Target, dephospho-CoA kinase from Gammaproteobacteria: MLIGLTGGIASGKSTVANMFRQLGIPVASADEISRSLTVPNQPTWQAIVDRFGDDILQADQQIDRAALRQLVFSDPEAKHDLETILHPLIKEALEDWHRQQTSLFQVLEIPLLFETNSQTMVDRILVVDCSPELQKSRLKERDNLSDDEVNAILAQQYSRHQRLAQADDIIVNDADIEHLQAQIEQLVATYRQLDTASKSL

Starting nanobody: QVQLVESGGGLVQAGGSLRLSCAASGSIFSDAALGWYRQAPGKQRELVAAIYSYGETEYADSVKGRFTISRDNAKNTVYLQMNSLKPGDTAVYYCNLVRPINGRAQDYWGQGTQVTVSS

The predicted pose of the binder on its target:
Amino acid sequence: MLIGLTGGIASGKSTVANMFRQLGIPVASADEISRSLTVPNQPTWQAIVDRFGDDILQADQQIDRAALRQLVFSDPEAKHDLETILHPLIKEALEDWHRQQTSLFQVLEIPLLFETNSQTMVDRILVVDCSPELQKSRLKERDNLSDDEVNAILAQQYSRHQRLAQADDIIVNDADIEHLQAQIEQLVATYRQLDTASKSL
Amino acid sequence: QVQLVESGGGLVQAGGSLRLSCAASGSIFSDAALGWYRQAPGKQRELVAAIYSYGETEYADSVKGRFTISRDNAKNTVYLQMNSLKPGDTAVYYCNLVRPINGRAQDYWGQGTQVTVSS
Repeated sequence: MLIGLTGGIASGKSTVANMFRQLGIPVASADEISRSLTVPNQPTWQAIVDRFGDDILQADQQIDRAALRQLVFSDPEAKHDLETILHPLIKEALEDWHRQQTSLFQVLEIPLLFETNSQTMVDRILVVDCSPELQKSRLKERDNLSDDEVNAILAQQYSRHQRLAQADDIIVNDADIEHLQAQIEQLVATYRQLDTASKSL
Repeated sequence: QVQLVESGGGLVQAGGSLRLSCAASGSIFSDAALGWYRQAPGKQRELVAAIYSYGETEYADSVKGRFTISRDNAKNTVYLQMNSLKPGDTAVYYCNLVRPINGRAQDYWGQGTQVTVSS
């Protein structure tokens, strides 16, 4: 069973991912898998360069992910073409990784799960949620942003209510780390019970 | 079991107003996130407005300044005040309630109420 881990900006997804690892749960990152597939001179890298040109490359021939993101943000055809190149290969790599696991379930961290329509890559969606006030506070402290800048960032992300309504499971990261740990331990027990039920004849 | 019952839909002239209500059965209302969604024929369901347990709100760009979401926890009811209605607001409007229970997301949908805005 593959769990997709997502949430809003500054919600604490990385903290949750690390807590799963500490409990011995296999965790992979969709961003890391994408980077491993796009190593210079590999077929996927070449397909991206053929479509988008050398302007999306850094001096070391690595893909400039910021440049590529800007290009696809303003051009729906470019976004579609990039997704067509990447999604089948990311899915294949995840299936290979998943087949190698002996645990009852695994976690895939997908920060932009809803924005990229990646719901079909996973069996269950786990959302890490926190209040907008905590998101604002964490962003201001980290990046030294004004209230207007923070509000603009939050307004551009996928809707918080839509994330909650599409989630199979929710972790609330509004309290201390012990409270967060307790929720994760409860989820691990739930996921083991769901897997046991699926083995019934 | 939670049931959501929408009311207040109907036929209205462009520029008019309607107030939708969604009453929830049970005692899970106060810590829930509540939303109004709409779906026009042949289109995907879209979020219109949301309200959270501490009163924070969220609106779709298409309805900002015209629609107001509110909640009454004593009556287990969420409202959508719709002003300056346009023919493009014609849709079935759905109430949604979502909360975590032991880490599991529990969400509930109403059956919907029709809003028709005539030109």

The site centers on a helical stretch of the target containing Arg160, His161, Gln162 and Leu164, with Ser159 just before it and a loop and strand from Ala167 to Val172 alongside. The nanobody's CDR1, CDR2 and framework gather around His161, while CDR3 reaches along to Ile170. Numbering is sequential along each chain, with no antibody scheme, so here residues up to 119 are the nanobody's and higher ones are the target's.

Structures and outcomes alike are computed, and no assay stands behind them. Each design is compared with the reference, meaning the best design so far.

The first design, Gly35Tyr in CDR1, makes predicted binding much weaker. Gly35 hydrogen bonds to target His161 through its backbone, and the tyrosine version cannot be placed reliably. A large ring probably crowds the space that glycine leaves for the histidine.

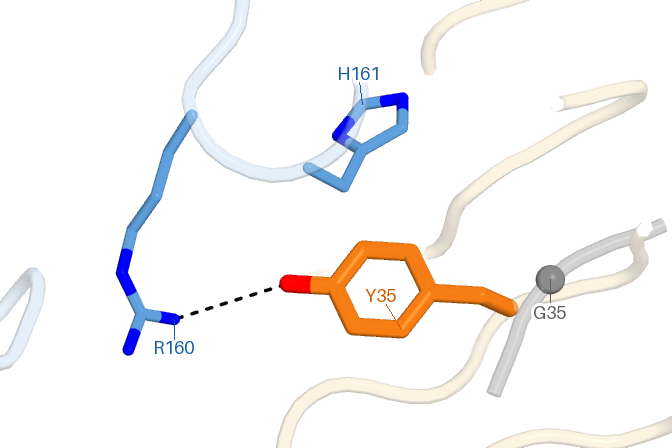
Gly35Tyr near target Arg160 and His161, with the old side chain gray, the new one orange and target residues blue. In every panel, a dashed line is a polar contact in that particular model; the discussion ignores those that don't recur across predictions.

Glu58Asn, in CDR2, is predicted to impair binding severely. The glutamate lies against target Ser159 and hydrogen bonds to it, whereas asparagine yields no dependable complex. It is shorter and neutral, so reach, charge or both may matter.

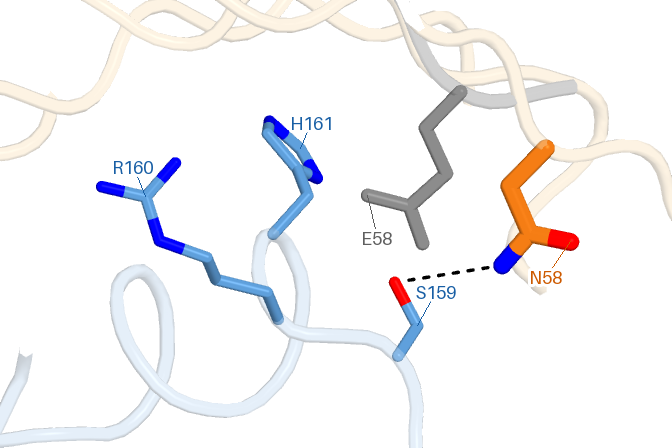
Glu58Asn with target Ser159, Arg160 and His161.

With Leu34Val in CDR1, predicted binding is stronger. Both side chains only graze His161, but the neighbors shift: Ala33 gains a backbone hydrogen bond to His161, and Val98 now rests against it while Leu47 no longer does. Pro100 also trades Ile170 for Leu164. The benefit looks indirect, perhaps because the smaller, branched valine lets CDR1 settle differently. This design becomes the reference.

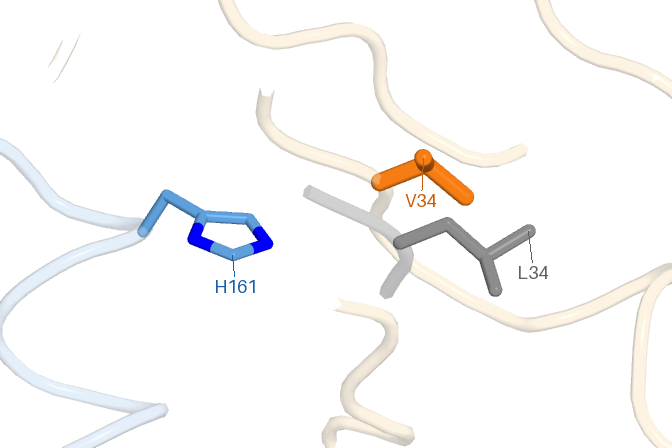
Leu34Val beside target His161.

Pairing Asn102Arg with Gly103Val in CDR3 greatly reduces predicted binding. Asn102 lies on target Gln183, and Gly103 makes a backbone-to-backbone hydrogen bond with Ile170. The variant has no trustworthy pose. Valine could restrict a backbone shape that glycine allows, but the arginine's effect cannot be separated out.

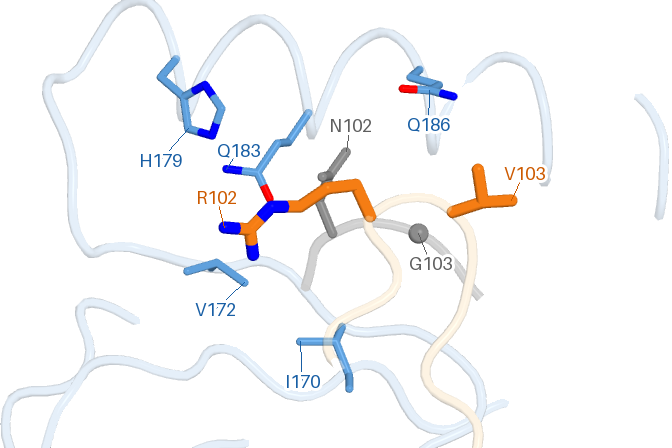
Asn102Arg and Gly103Val laid onto the reference pose, near target Ile170, Val172, Gln183 and Gln186.

Next come Tyr52Asp and Glu58Tyr, both in CDR2, and predicted binding is far weaker. Tyr52 covers Arg160 and His161 and hydrogen bonds to the His161 backbone. Replacing it removes that ring just as the glutamate facing Ser159 goes too, and no convincing arrangement emerges. Either loss could be responsible.

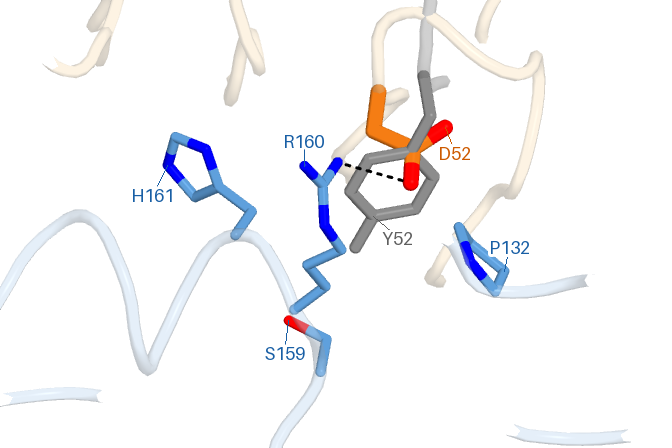
Tyr52Asp near target Pro132, Ser159, Arg160 and His161.

Val98Ala plus Pro100Asp is predicted to impair binding heavily. These CDR3 residues both contact target Leu164, and Val98 also meets His161. With the variant's position uncertain, the likely explanation is that a smaller side chain and a charged one make poor cover for a greasy leucine.

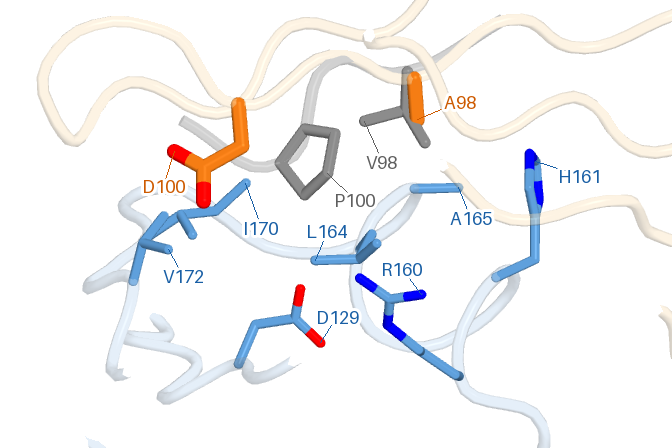
Val98Ala and Pro100Asp laid onto the reference pose, near target His161, Leu164, Ala165 and Ile170.

For Asn96Ser with Val98Asp, also in CDR3, predicted binding is sharply reduced. Asn96 sits against His161 and shares a backbone hydrogen bond with it, and neither new residue can be located with confidence. Serine offers less surface, while aspartate would put a charge beside Leu164. Both designs that alter Val98 fit a need for nonpolar bulk, though neither isolates it.

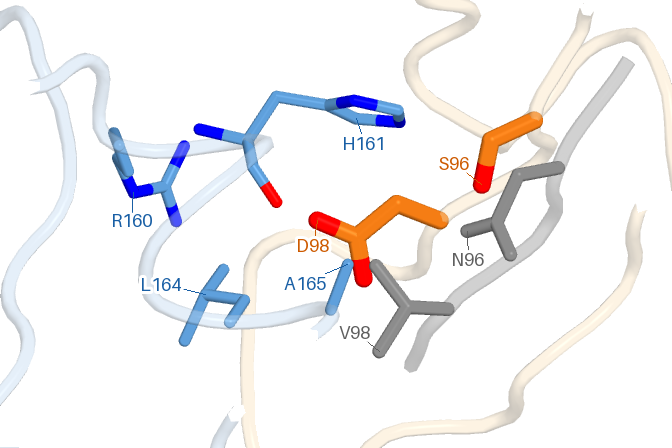
Asn96Ser and Val98Asp with target Arg160, His161, Leu164 and Ala165.

Tyr52Glu on its own leaves predicted binding much weaker. An acid beside Arg160 sounds attractive, yet the complex is no longer modelled reliably. Position 52 seems to need a flat surface against Arg160 and His161, and a partly buried carboxylate may add a penalty of its own.

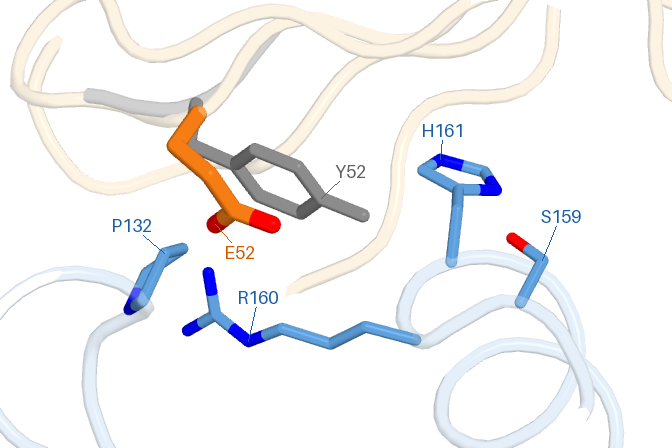
Tyr52Glu laid onto the reference pose, near target Pro132, Ser159, Arg160 and His161.

Glu56Tyr in CDR2, combined with Ile101Val in CDR3, is predicted to impair binding greatly. Glu56 leans on target Pro132, and Ile101 only brushes Ile170 and Val172. No clear pose remains. Exchanging an acid for a bulky ring is the bigger chemical change, but these modest contacts do not settle the cause.

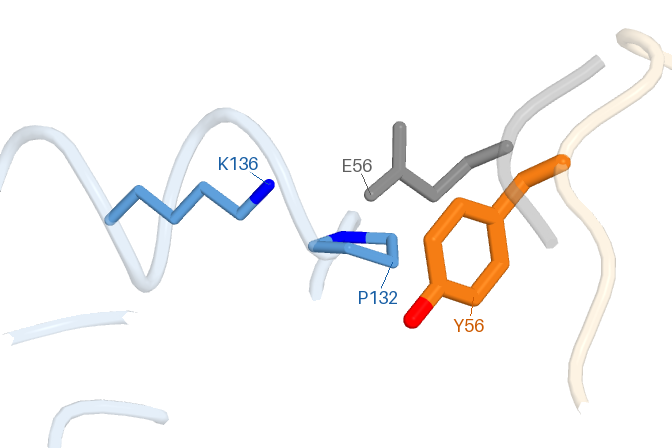
Glu56Tyr near target Pro132 and Lys136.

With Tyr52Gly, predicted binding is weaker. Glycine scarcely reaches Arg160 and gives up the ring's contact with His161. Nanobody Tyr54 moves onto Ser131, Pro132 and Arg160, but Ala33, Gly35 and Tyr37 all lose their hydrogen bonds to His161. This suggests that the ring helps hold the histidine against its other partners. The drop is milder than with glutamate, perhaps because glycine brings no charge and Tyr54 partly compensates.

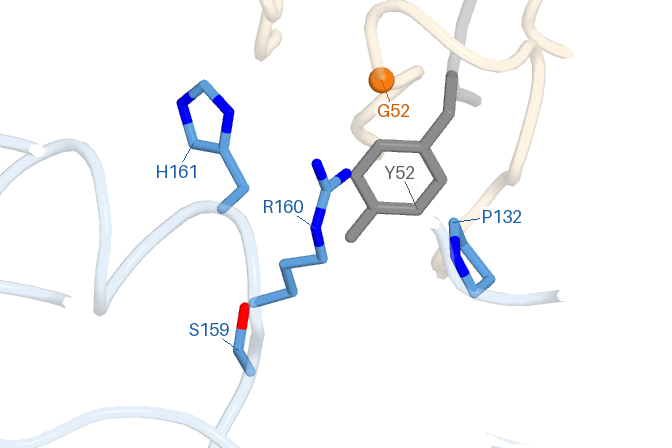
Tyr52Gly with target Pro132, Ser159, Arg160 and His161.

Val34Thr together with Tyr52Asn reduces predicted binding by a wide margin. Threonine makes position 34, at the fringe of His161, more polar, and asparagine removes the ring over Arg160 and His161. The placement becomes unreliable. That fits the other ringless variants at 52, although threonine may contribute.

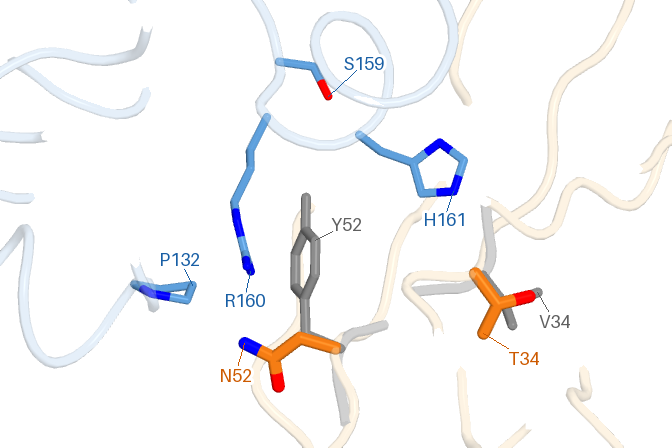
Val34Thr and Tyr52Asn laid onto the reference pose, near target Pro132, Ser159, Arg160 and His161.

When Gly35Glu accompanies Tyr52Phe, predicted binding is far weaker. Phenylalanine keeps the ring but lacks the hydroxyl, and glutamate adds bulk and charge where Gly35 meets His161. There is no credible pose to inspect. Given Gly35Tyr, crowding at 35 is a reasonable suspect.

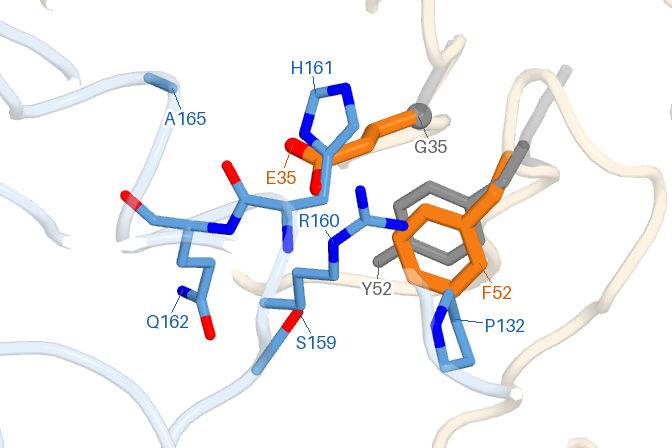
Gly35Glu and Tyr52Phe laid onto the reference pose, near target Arg160, His161, Gln162 and Ala165.

Tyr52Phe with Glu56Asp is predicted to improve binding greatly. Phe52 gives up tyrosine's hydrogen bond but still covers Arg160 and His161, and now reaches Leu164. Asp56 stays on Pro132 and adds a salt bridge to Arg160. Glu58 gains hydrogen bonds to the backbone of Arg160 and His161, and Leu47 returns to His161, while Pro100 leaves Leu164 and Asn102 leaves Gln183.

Plausibly the shorter acid lines up better with the arginine, and losing the hydroxyl frees the target backbone for Glu58. Neither swap is tested alone, so they share the credit, and both carry forward in the new reference. Since phenylalanine is tolerated here, Gly35Glu is the likelier problem in the previous design.

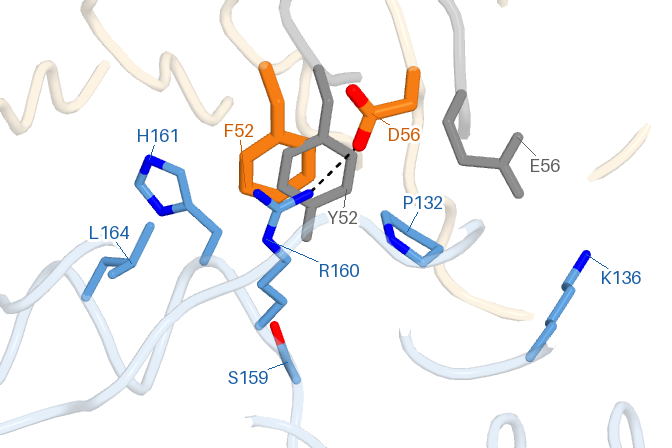
Tyr52Phe and Glu56Asp with target Pro132, Ser159, Arg160, His161 and Leu164.

After Asp56Lys, predicted binding is much weaker. The swap replaces Arg160's salt-bridge partner with a positive charge, and the nanobody no longer has a well-defined position. Repulsion and the lost ion pair are the natural reading.

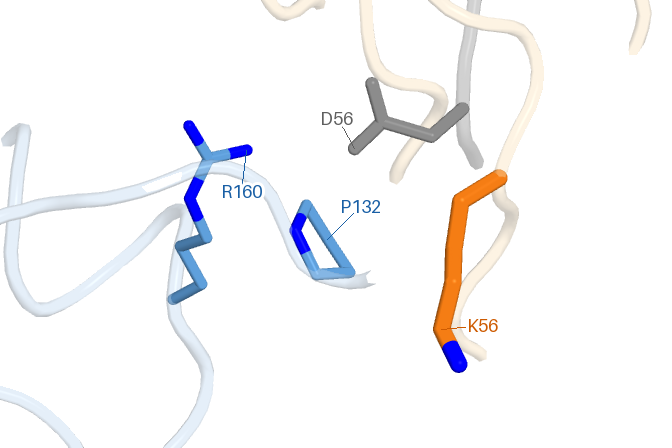
Asp56Lys near target Pro132 and Arg160.

Asn102Arg and Gly103Val return on the current reference, and predicted binding is reduced. Position 102 exchanges a hydrogen bond to Gln186 for contact and a hydrogen bond with Gln183. Val103 rests on Thr190, but glycine's backbone bond to Ile170 is gone.

Nearby, Arg104 gains backbone bonds with Asp168 and Asp169 while losing its salt bridge to Asp169. Pro100 and Ala105 let go of Ile170 and Ala167, respectively, and Val98 picks up Ala165. CDR3 appears to settle into a poorer fit along the strand. A pose survives this time, possibly because the revised CDR2 holds it.

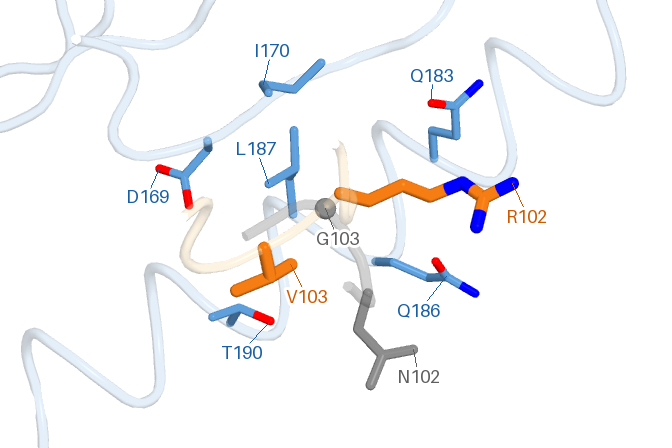
Asn102Arg and Gly103Val with target Asp169, Ile170, Gln183, Gln186 and Thr190.

Gln106Tyr, in CDR3, leaves predicted binding essentially unchanged. Neither side chain makes lasting contact with the target. Val98 gains Ala165 and Arg104 loses its salt bridge to Asp169, which suggests that this ion pair is not decisive. The reference keeps glutamine.

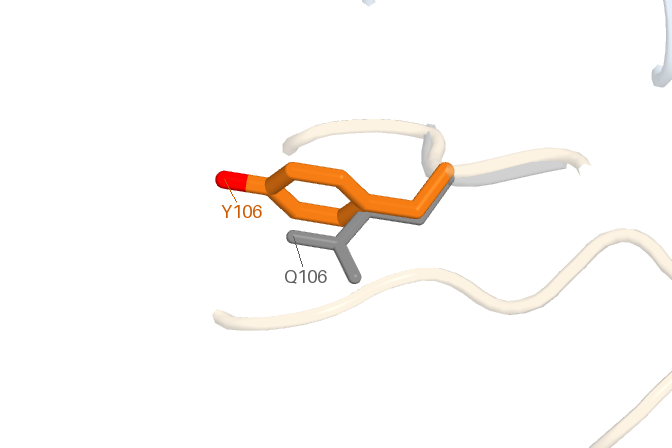
Gln106Tyr, with no target residue close enough to draw.

Phe52Val with Asp56Met is predicted to impair binding severely. The design gives up the ring over Arg160, His161 and Leu164 along with the acid paired with Arg160, and its pose is uncertain. Hydrophobic side chains alone apparently cannot replace that combination of shape and charge.

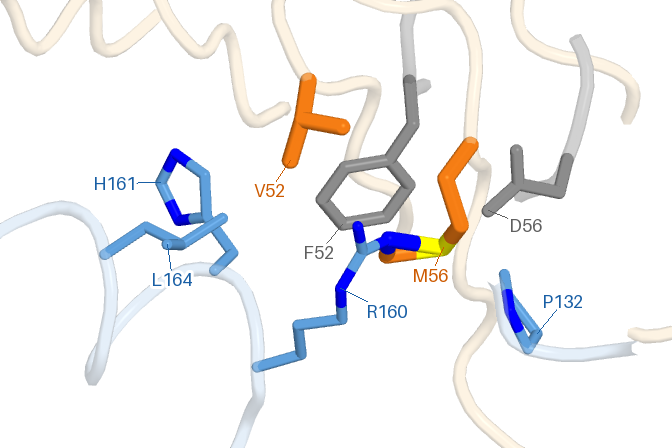
Phe52Val and Asp56Met near target Pro132, Arg160, His161 and Leu164.

The best design overall carries Leu34Val, Tyr52Phe and Glu56Asp. Its predicted binding is much stronger than the starting nanobody's, and its interface is modelled with moderate confidence.

Final nanobody: QVQLVESGGGLVQAGGSLRLSCAASGSIFSDAAVGWYRQAPGKQRELVAAIFSYGDTEYADSVKGRFTISRDNAKNTVYLQMNSLKPGDTAVYYCNLVRPINGRAQDYWGQGTQVTVSS

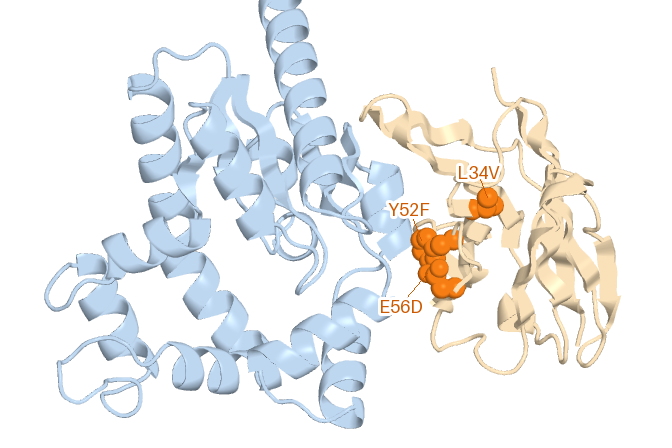
The whole final complex, with the target pale blue, the nanobody pale orange and side chains that differ from the start as orange spheres.

The predictions favor a binder that closely surrounds target His161. Here that means hydrogen bonds from Tyr37 and the backbones of Ala33 and Gly35, with Leu47, Ala50, Asn96 and Val98 lining the pocket and valine rather than leucine at 34. They also favor an aromatic ring at 52 and a short acid at 56 facing Arg160, best as phenylalanine and aspartate together, plus glutamate at 58 for Ser159 and the adjoining backbone.

In CDR3, the favored pattern is nonpolar contact from Val98 and Pro100 to Leu164 and Ile170, and backbone pairing from Gly103 and Ala105 to Ile170 and Asp168, though the evidence there comes from paired swaps. The predictions argue against bulk at 35, losing the ring at 52, a positive charge at 56, replacing Glu58, and putting acids beside Leu164.